Side-chain replacements at the interface of a nanobody against an archaeal peroxiredoxin

Target, a peroxiredoxin from Archaea, possibly one domain of it: MEKLGIFVTTDKYFDHVVELAKSAKRANKEVEVFLTAQGVLNVKNPRFKELLDVANVSLCEVGYKRYVGEGLDKLEKEESPVEGLTYKDFATQGKNAEILTEVDRYVVF
Starting nanobody, 115 residues: EVQLVESGGGLVQAGESLRLSCAASGSVSVDNLVGWYRQPPGKQREGVAAIFPFGQIWYAESVKGRFAISKANAKNTVYLQMNSLRPEDTAVYYCKVTTVEGSYWGQGTQVTVSS

Computed backbone of the complex, before any changes:
Amino acid sequence: MEKLGIFVTTDKYFDHVVELAKSAKRANKEVEVFLTAQGVLNVKNPRFKELLDVANVSLCEVGYKRYVGEGLDKLEKEESPVEGLTYKDFATQGKNAEILTEVDRYVVF
Amino acid sequence: EVQLVESGGGLVQAGESLRLSCAASGSVSVDNLVGWYRQPPGKQREGVAAIFPFGQIWYAESVKGRFAISKANAKNTVYLQMNSLRPEDTAVYYCKVTTVEGSYWGQGTQVTVSS
Repeated sequence: MEKLGIFVTTDKYFDHVVELAKSAKRANKEVEVFLTAQGVLNVKNPRFKELLDVANVSLCEVGYKRYVGEGLDKLEKEESPVEGLTYKDFATQGKNAEILTEVDRYVVF
Repeated sequence: EVQLVESGGGLVQAGESLRLSCAASGSVSVDNLVGWYRQPPGKQREGVAAIFPFGQIWYAESVKGRFAISKANAKNTVYLQMNSLRPEDTAVYYCKVTTVEGSYWGQGTQVTVSS
């Protein structure tokens, strides 16, 4: 199965990210989304759950602490402050980051 | 067309170091998702290290602290510094560049670490 990487660096264009992920899923592709820089703000977007339905989502923990900064006591306890994610989704080192090394192509928002 | 050419492999003793290079040519730039992979004898190819498009670096747990990936965009080249080599590091090492249009692989370079 072809793997598409979507690297999201901004809180703009999230509608386009969601629609691309849905289209790729309909085309039987595995979708891997990584939120970094200001892109981490998209966890607060009303459409974030729609993305979770069609893609594996992870994010930069440093960026989350800097730009979102909510529920940090949960992160200290190795828990996710974001509904639909687990603690392992908050790091670039680990299993989710390994999956991103295996994408066949990628796009950047 | 696109060529990725690995070099720097060879036979070394355990504990020694090697530096691998991967020179990209043609229309592909190492200013993309780049990585090193290896295939040990009789095993599946596995990821070793990668640099993501925004400079974040990933290492496989088995090489963390011993290997260092880097790149020089001006030379269109990716490197893998391999220190404290072990016999289990013996493999064919491949570089890979992943772009918006697809992925490109080198032909591989043999690394053999004797005990």

The binding site on the target combined nonpolar and polar surface. Phe7, Phe34, Tyr106 and Val108 lay in strands, as did the positively charged Arg105. Ala97, Glu98, Leu100, Thr101 and Glu102 lay in helices, and Thr9, Thr36, Thr92, Gln93, Gly94, Val103 and Asp104 in loops. In the starting nanobody, CDR1 met this surface through Asn32 and Leu33, CDR2 through Ala50, Phe52, Pro53, Phe54, Ile57 and Trp58, and CDR3 through Thr98 and Ser103. The framework residue Tyr37 added a hydrogen bond to the backbone of target Thr101. Residues are numbered sequentially along each chain. All structures and outcomes described here were computed by a prediction model, not measured, and may not reflect real binding. Each variant was compared with the working design, meaning the best design up to that point.

The first variant combined Asp31 to Leu in CDR1 with Ser103 to Ala in CDR3. Asp31 had made only slight contact with target Tyr106, while Ser103 held target Asp104 through two hydrogen bonds, one from its backbone and one from its side chain to the target backbone. In summary, the pair was a predicted setback of plain size, and the starting design was kept. Leu31 had no steady contact with the target. Ala103 kept the backbone hydrogen bond and touched Asp104, but it has no hydroxyl to make the other, which may account for part of the loss.

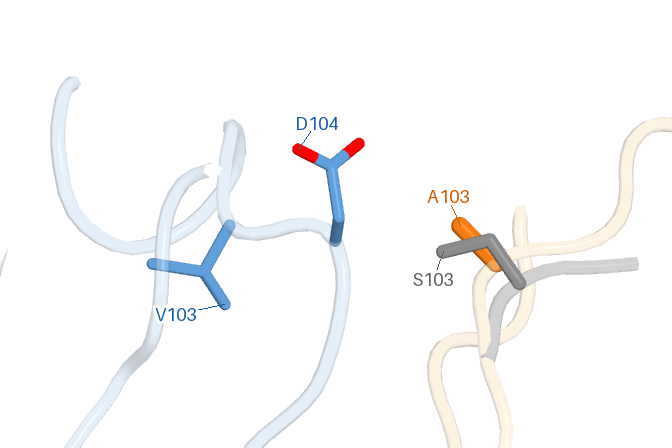
Ser103 to Ala in close-up, with the old side chain gray, the new one orange, and target residues Val103 and Asp104 blue. Throughout, dashed lines are the polar contacts of just the one model drawn; only those that persist from model to model count as bonds in the text.

The next variant changed two CDR3 residues, Lys96 to Arg and Thr98 to Arg. Lys96 had lain lightly against target Thr101, Glu102 and Val103, and Thr98 had packed against Val103, Asp104 and Arg105. Here the two replacements lowered predicted binding by a large margin, and the working design did not change. The model gave no reliable placement for either arginine. A plausible factor was the long, charged side chain at position 98, where a small one had fitted beside the target's own Arg105.

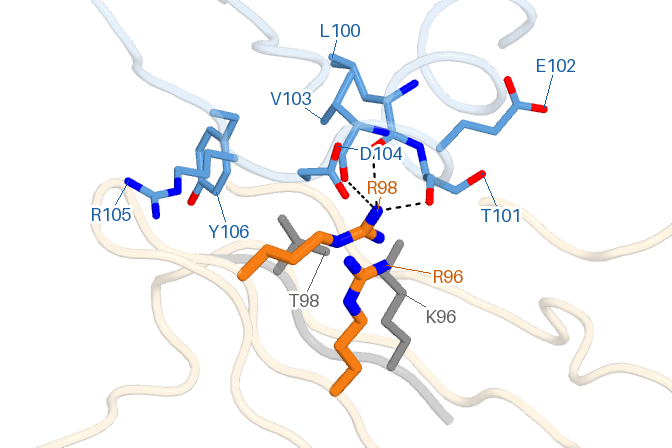
Thr98 to Arg and Lys96 to Arg, shown with target residues Leu100 to Tyr106.

Asn32 to Gly in CDR1 was then paired with Trp58 to Ile in CDR2. Asn32 had both hydrogen-bonded to and packed against target Tyr106, and Trp58 had covered Ala97, Glu98 and Thr101. Introduced into the binder, the pair gave a predicted affinity that was severely compromised, and it was not carried forward. Neither new residue was placed with confidence. Glycine has no side chain to reach Tyr106, and isoleucine offers less surface than tryptophan, so either change could have contributed.

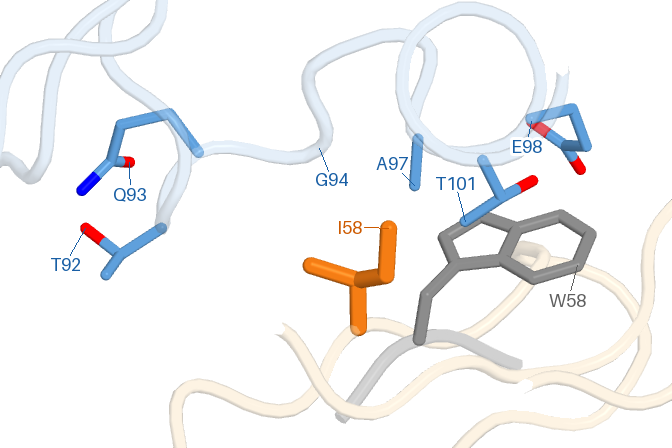
Trp58 to Ile, shown with target residues Thr92, Gln93, Gly94, Ala97, Glu98 and Thr101.

A single replacement followed in CDR2, Pro53 to Ser. The proline had packed against target Phe7 and Tyr106. The reading of this variant was a probable loss in affinity, plain in size, and the working design stayed as it was. Ser53 made only light contact with Tyr106 and Val108. Asn32 lost both its contacts with Tyr106, and Ala50 lost its packing on Thr101. New contacts from Phe52 to Tyr106, from Gln56 to Gln93, and from the Lys96 side chain to the backbone of Val103 did not make up the difference. The likely reason is that a small polar side chain covers nonpolar Phe7 poorly.

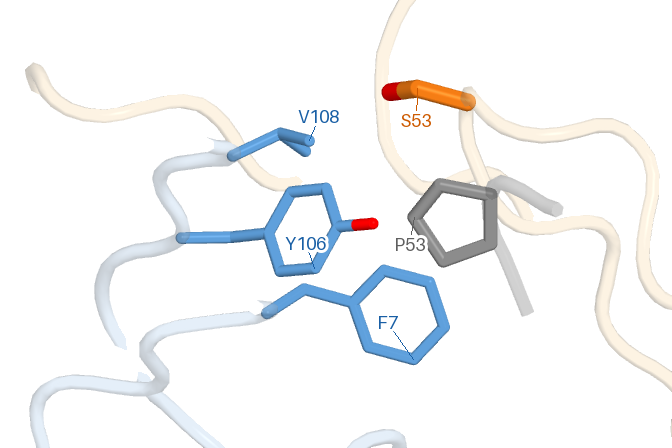
Pro53 to Ser, shown with target residues Phe7, Tyr106 and Val108.

Two neighbors in CDR1 were replaced together, Asn32 to Ser and Leu33 to Asn. In the working design both rested against target Tyr106, and Asn32 also hydrogen-bonded to it. The variant behaved as a badly compromised binder in the prediction and was set aside. The model could not position Ser32 or Asn33 reliably. Exchanging nonpolar leucine for polar asparagine may have weakened the contact with the tyrosine ring, though the shorter Ser32 could equally have been responsible.

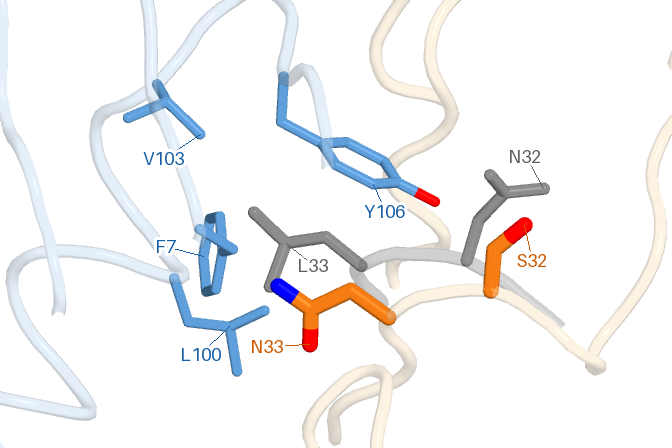
Leu33 to Asn and Asn32 to Ser, shown with target residues Phe7, Leu100, Val103 and Tyr106.

Leu33 to Phe was next combined with Phe54 to Ser in CDR2. Leu33 had packed against target Tyr106, and Phe54 had filled a patch formed by Phe7, Thr9, Thr36 and Val108. In summary, this was a large predicted setback, and the earlier residues were retained. No dependable pose was found for either replacement. Serine is too small and polar to replace the broad contact of a phenylalanine, a probable cause, although the bulkier Phe33 was not tested separately.

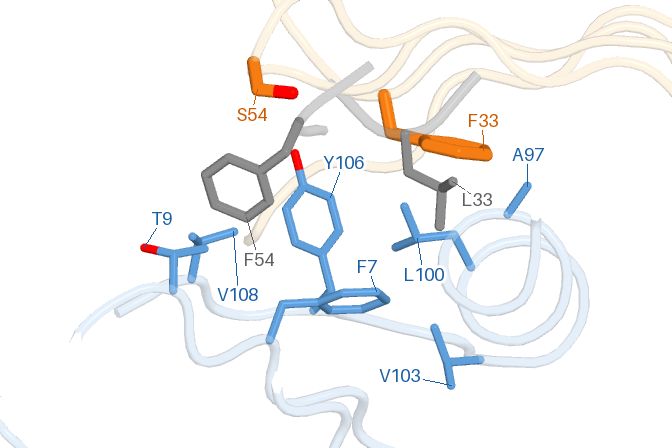
Leu33 to Phe and Phe54 to Ser, shown with target residues Phe7, Thr9, Ala97, Leu100, Val103, Tyr106 and Val108.

Attention moved to CDR3, with Val100 to Thr and Glu101 to Asp. Val100 had touched target Arg105 and Tyr106 only lightly, and Glu101 had been similarly close to Arg105. Here the two replacements raised predicted binding plainly, and both entered the working design. Thr100 now packed against Tyr106, while Asp101 stayed near Arg105 with only slight contact. Phe54 gained packing on Phe34 but gave up Thr9 and Val108. The more polar threonine may suit the edge of Tyr106 better than valine did, but the two changes were not separated.

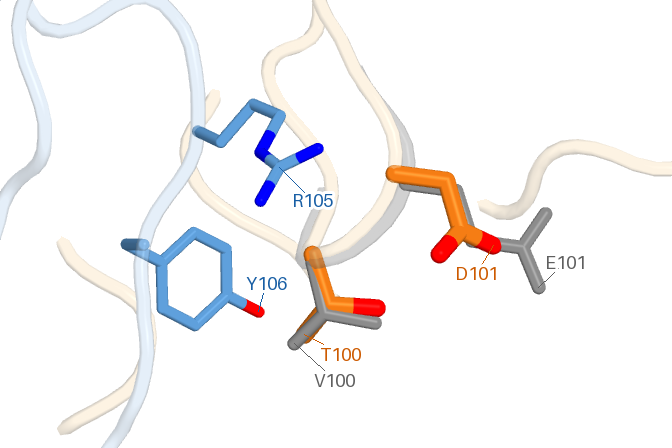
Val100 to Thr and Glu101 to Asp, shown with target residues Arg105 and Tyr106.

The following variant carried Thr100 to Ile and Gly102 to Asn, both in CDR3. Thr100 had packed against target Tyr106, and Gly102 had lain lightly against Asp104 and Arg105. Introduced into the binder, the pair gave a predicted affinity that was heavily compromised, and Thr100 and Gly102 were kept. Ile100 made only slight contact with Arg105 and Tyr106, Asn102 touched the same residues as the glycine, and Phe54 regained Thr9. The weaker contact with Tyr106 fits the direction of the result, but these small shifts do not explain its size.

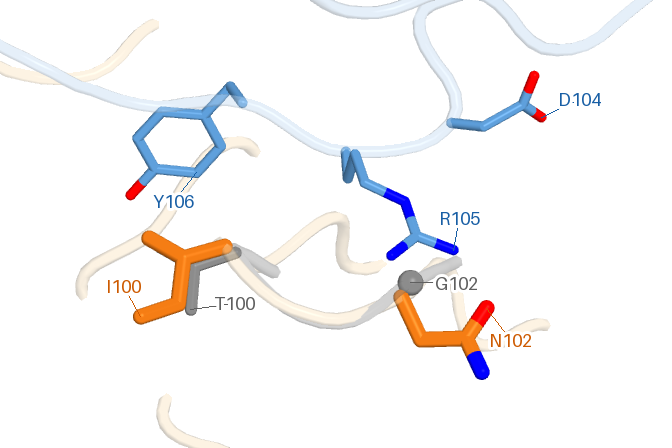
Thr100 to Ile and Gly102 to Asn, shown with target residues Asp104, Arg105 and Tyr106.

Two CDR2 aromatics were then replaced at once, Phe52 to Arg and Phe54 to Ser. Phe52 had packed against target Phe7, Leu100 and Thr101, and Phe54 against Phe7 and Phe34. The reading was a probable loss in affinity, and a large one, so both phenylalanines remained. Neither new side chain settled into a confident position. The probable reason is the removal of two nonpolar rings from a largely nonpolar patch, with a charge put in place of one of them.

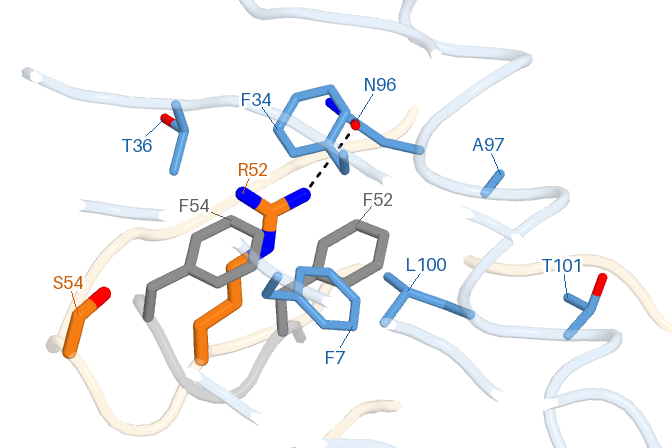
Phe52 to Arg and Phe54 to Ser, shown with target residues Phe7, Phe34, Thr36, Asn96, Ala97, Leu100 and Thr101.

Pro53 to Met in CDR2 was tried alongside Thr98 to Phe in CDR3. Pro53 had packed against target Phe7 and Tyr106, and Thr98 against Val103, Asp104 and Arg105. The variant behaved as a strongly compromised binder in the prediction, and the working design was unchanged. The model offered no trustworthy placement for Met53 or Phe98. Phenylalanine is much larger than threonine and may not have fitted, but this pairing alone could not show which replacement mattered.

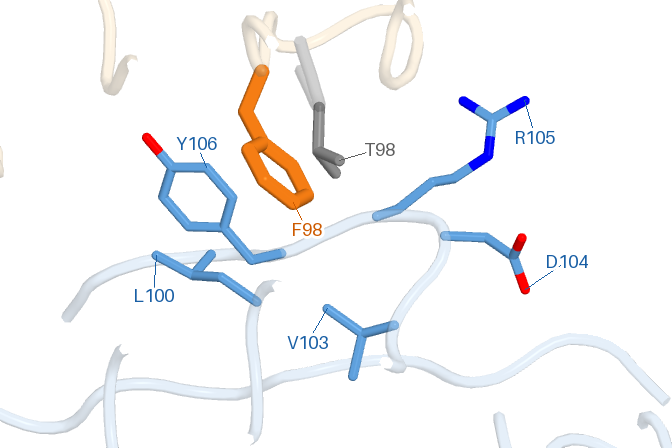
Thr98 to Phe, shown with target residues Leu100, Val103, Asp104, Arg105 and Tyr106.

Thr99 to Ala and Ser103 to Thr came next, again in CDR3. Thr99 had made light contact with target Asp104, Arg105 and Tyr106, and Ser103 had formed its two hydrogen bonds with Asp104. In summary, the pair was a predicted improvement, plain in size, and both residues were carried forward. Ala99 kept the same light contacts. The Thr103 side chain still hydrogen-bonded to the backbone of Asp104, though the backbone-to-backbone bond was no longer seen. Leu33 now packed on Thr101, and Pro53 on Val108. Threonine keeps serine's hydroxyl, which probably helped it to be tolerated, but the contribution of each replacement is unknown.

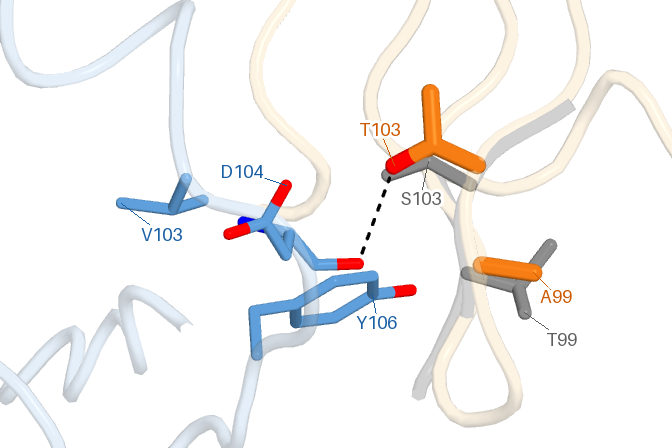
Ser103 to Thr and Thr99 to Ala, shown with target residues Val103, Asp104 and Tyr106.

Position 103 was then tested alone, with Thr103 to Leu. The threonine side chain had hydrogen-bonded to the backbone of target Asp104. Here the replacement lowered predicted binding plainly, and Thr103 was kept. Leu103 packed against Asp104 but made no hydrogen bond. A nonpolar side chain cannot replace the hydroxyl, which is the likely reason.

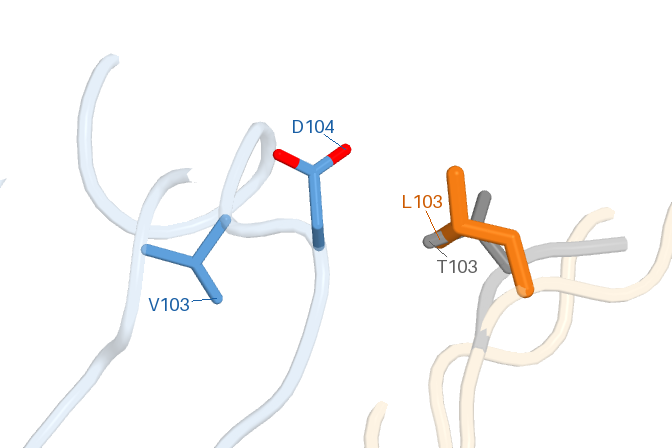
Thr103 to Leu, shown with target residues Val103 and Asp104.

Another single replacement was Thr98 to Asn. Thr98 had been packed against target Val103, Asp104 and Arg105. Introduced into the binder, asparagine gave a predicted affinity that was greatly compromised, and the threonine stayed. The new residue had no reliable pose. Asparagine is close to threonine in size but lacks its methyl group, so lost nonpolar contact is a possible reason.

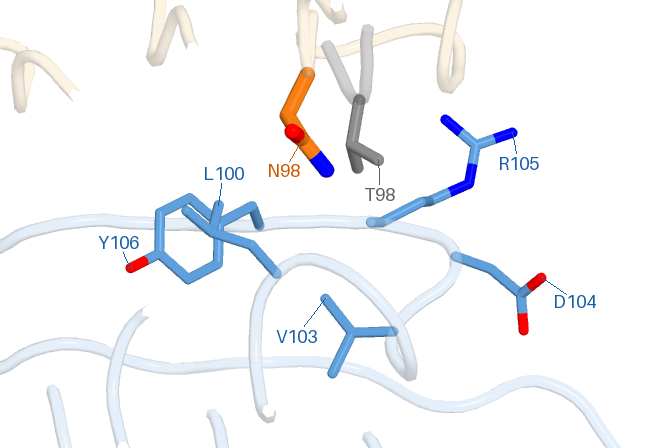
Thr98 to Asn, shown with target residues Leu100, Val103, Asp104, Arg105 and Tyr106.

Phe52 to Met in CDR2 was joined with Gly102 to Thr in CDR3. Phe52 had packed against target Phe7, Leu100 and Thr101, and Gly102 had lightly touched Asp104 and Arg105. The reading was a probable loss in affinity, large in size, and neither change was adopted. Met52 packed on Phe7, Ala97 and Leu100, while Thr102 touched only Asp104. Around them, Leu33 lost Thr101, Pro53 lost Val108, and Phe54 exchanged Phe7 for Val108. Methionine is nonpolar but not aromatic, which may have mattered, although the change at Gly102 clouds the comparison.

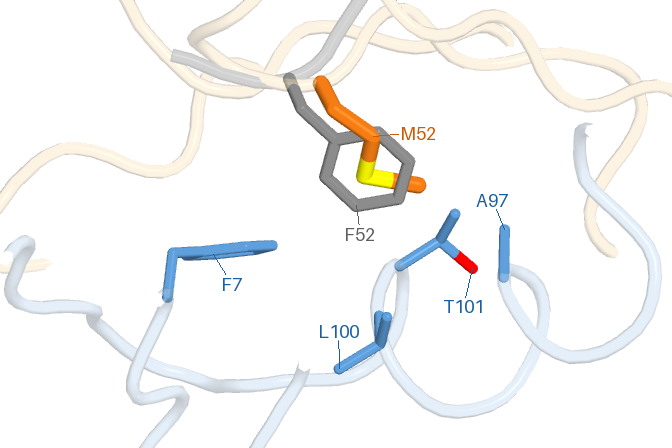
Phe52 to Met, shown with target residues Phe7, Ala97, Leu100 and Thr101.

Lys96 to Val and Thr100 to Ile were tested together in CDR3. The Lys96 side chain had hydrogen-bonded to the backbone of target Thr101, and Thr100 had packed on Tyr106. The variant behaved as a much weaker binder in the prediction and was not kept. Neither replacement was placed with confidence. Valine cannot form the lysine's hydrogen bond, a likely contributor, but isoleucine at position 100 may have shared in the loss.

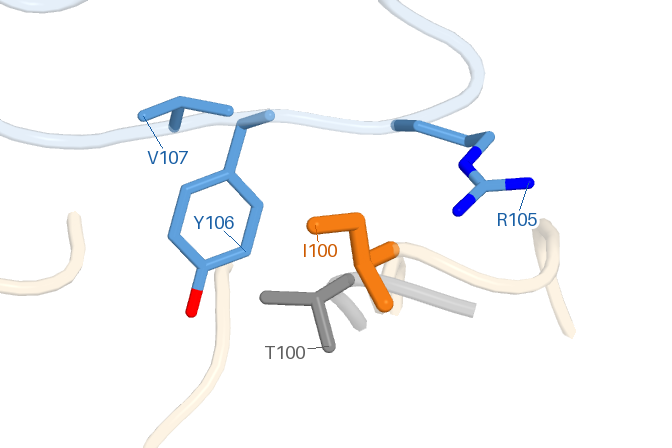
Thr100 to Ile, with the variant laid onto the earlier design's pose, shown with target residues Arg105, Tyr106 and Val107.

Thr98 to Phe was now examined without a partner. The threonine still packed on target Val103, Asp104 and Arg105. In summary, this was a large predicted setback, and Thr98 remained. The phenylalanine had no dependable position. Since it failed alone in the prediction, its bulk probably does not suit this spot.

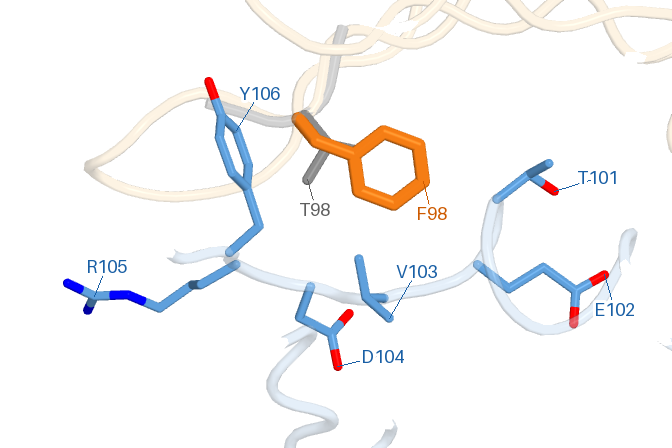
Thr98 to Phe, with the variant laid onto the earlier design's pose, shown with target residues Thr101 to Tyr106.

The next pair was Asn32 to Arg in CDR1 and Phe52 to Leu in CDR2. Asn32 had hydrogen-bonded to and packed on target Tyr106, and Phe52 had covered Phe7, Leu100 and Thr101. Here the two replacements lowered predicted binding sharply, and the working design was retained. Both new residues lacked a confident pose. The longer, charged arginine and the loss of an aromatic ring are both plausible causes, and the variant does not separate them.

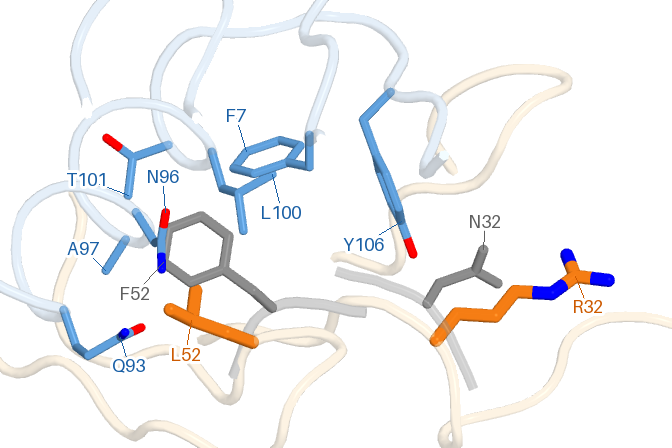
Phe52 to Leu and Asn32 to Arg, shown with target residues Phe7, Gln93, Asn96, Ala97, Leu100, Thr101 and Tyr106.

Gln56 to Met was a single replacement in CDR2. The glutamine had made only slight contact with target Phe34 and Thr36. Introduced into the binder, methionine gave a predicted affinity that was plainly improved, and Met56 joined the working design. It packed against Phe34. A flexible, nonpolar side chain probably suits that aromatic ring better than a polar amide does.

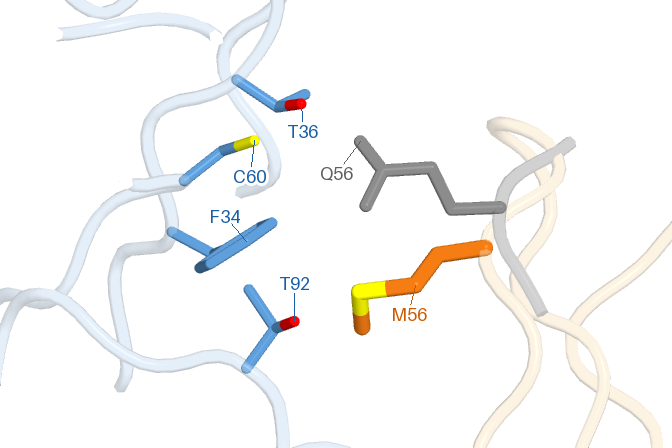
Gln56 to Met, shown with target residues Phe34, Thr36, Cys60 and Thr92.

That working design was the best overall, and it was predicted to bind far better than the starting nanobody. It differed by Gln56 to Met, Thr99 to Ala, Val100 to Thr, Glu101 to Asp and Ser103 to Thr.

Best design: EVQLVESGGGLVQAGESLRLSCAASGSVSVDNLVGWYRQPPGKQREGVAAIFPFGMIWYAESVKGRFAISKANAKNTVYLQMNSLRPEDTAVYYCKVTATDGTYWGQGTQVTVSS

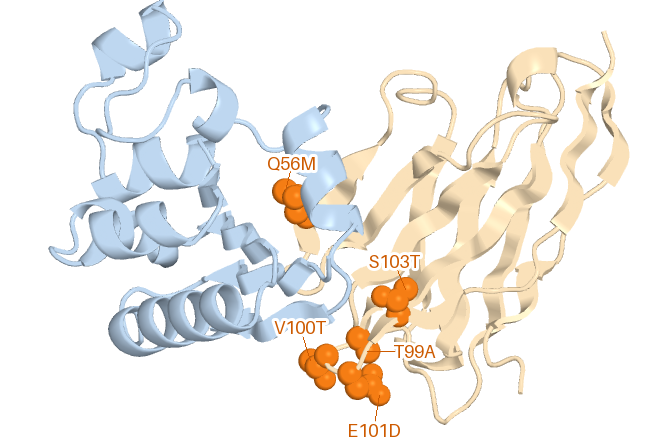
The whole complex, with the target pale blue, the binder pale orange, and the side chains that differ from the start shown as orange spheres.

Taken together, the predictions favor a binder that covers this target's nonpolar surface with CDR2 and meets its Val103 to Tyr106 stretch with a compact CDR3. In CDR2, Phe52 and Phe54 served the patch around target Phe7, Phe34 and Leu100. Every variant that replaced either one was predicted to be far worse, though always with a second change present. Pro53 was favored over serine in a direct test, and methionine at position 56 was favored over glutamine beside Phe34. Trp58 appeared valuable against Ala97, Glu98 and Thr101, but its only replacement was also paired.

In CDR3, position 98 gave the clearest warning: asparagine and phenylalanine each failed alone in the prediction, and arginine failed in a pair, so threonine should be kept. Position 103 favored a small side chain with a hydroxyl to reach the backbone of Asp104; leucine was worse alone, and alanine was worse in a pair. Threonine at position 100 and lysine at position 96 looked preferable to the alternatives tried, with less certainty. In CDR1, Asn32 and Leu33 are best left alone, since all changes there accompanied large predicted losses, again in pairs. What the predictions advise against is polar or charged side chains in the nonpolar patch, bulk at position 98, and loss of the hydroxyl at position 103.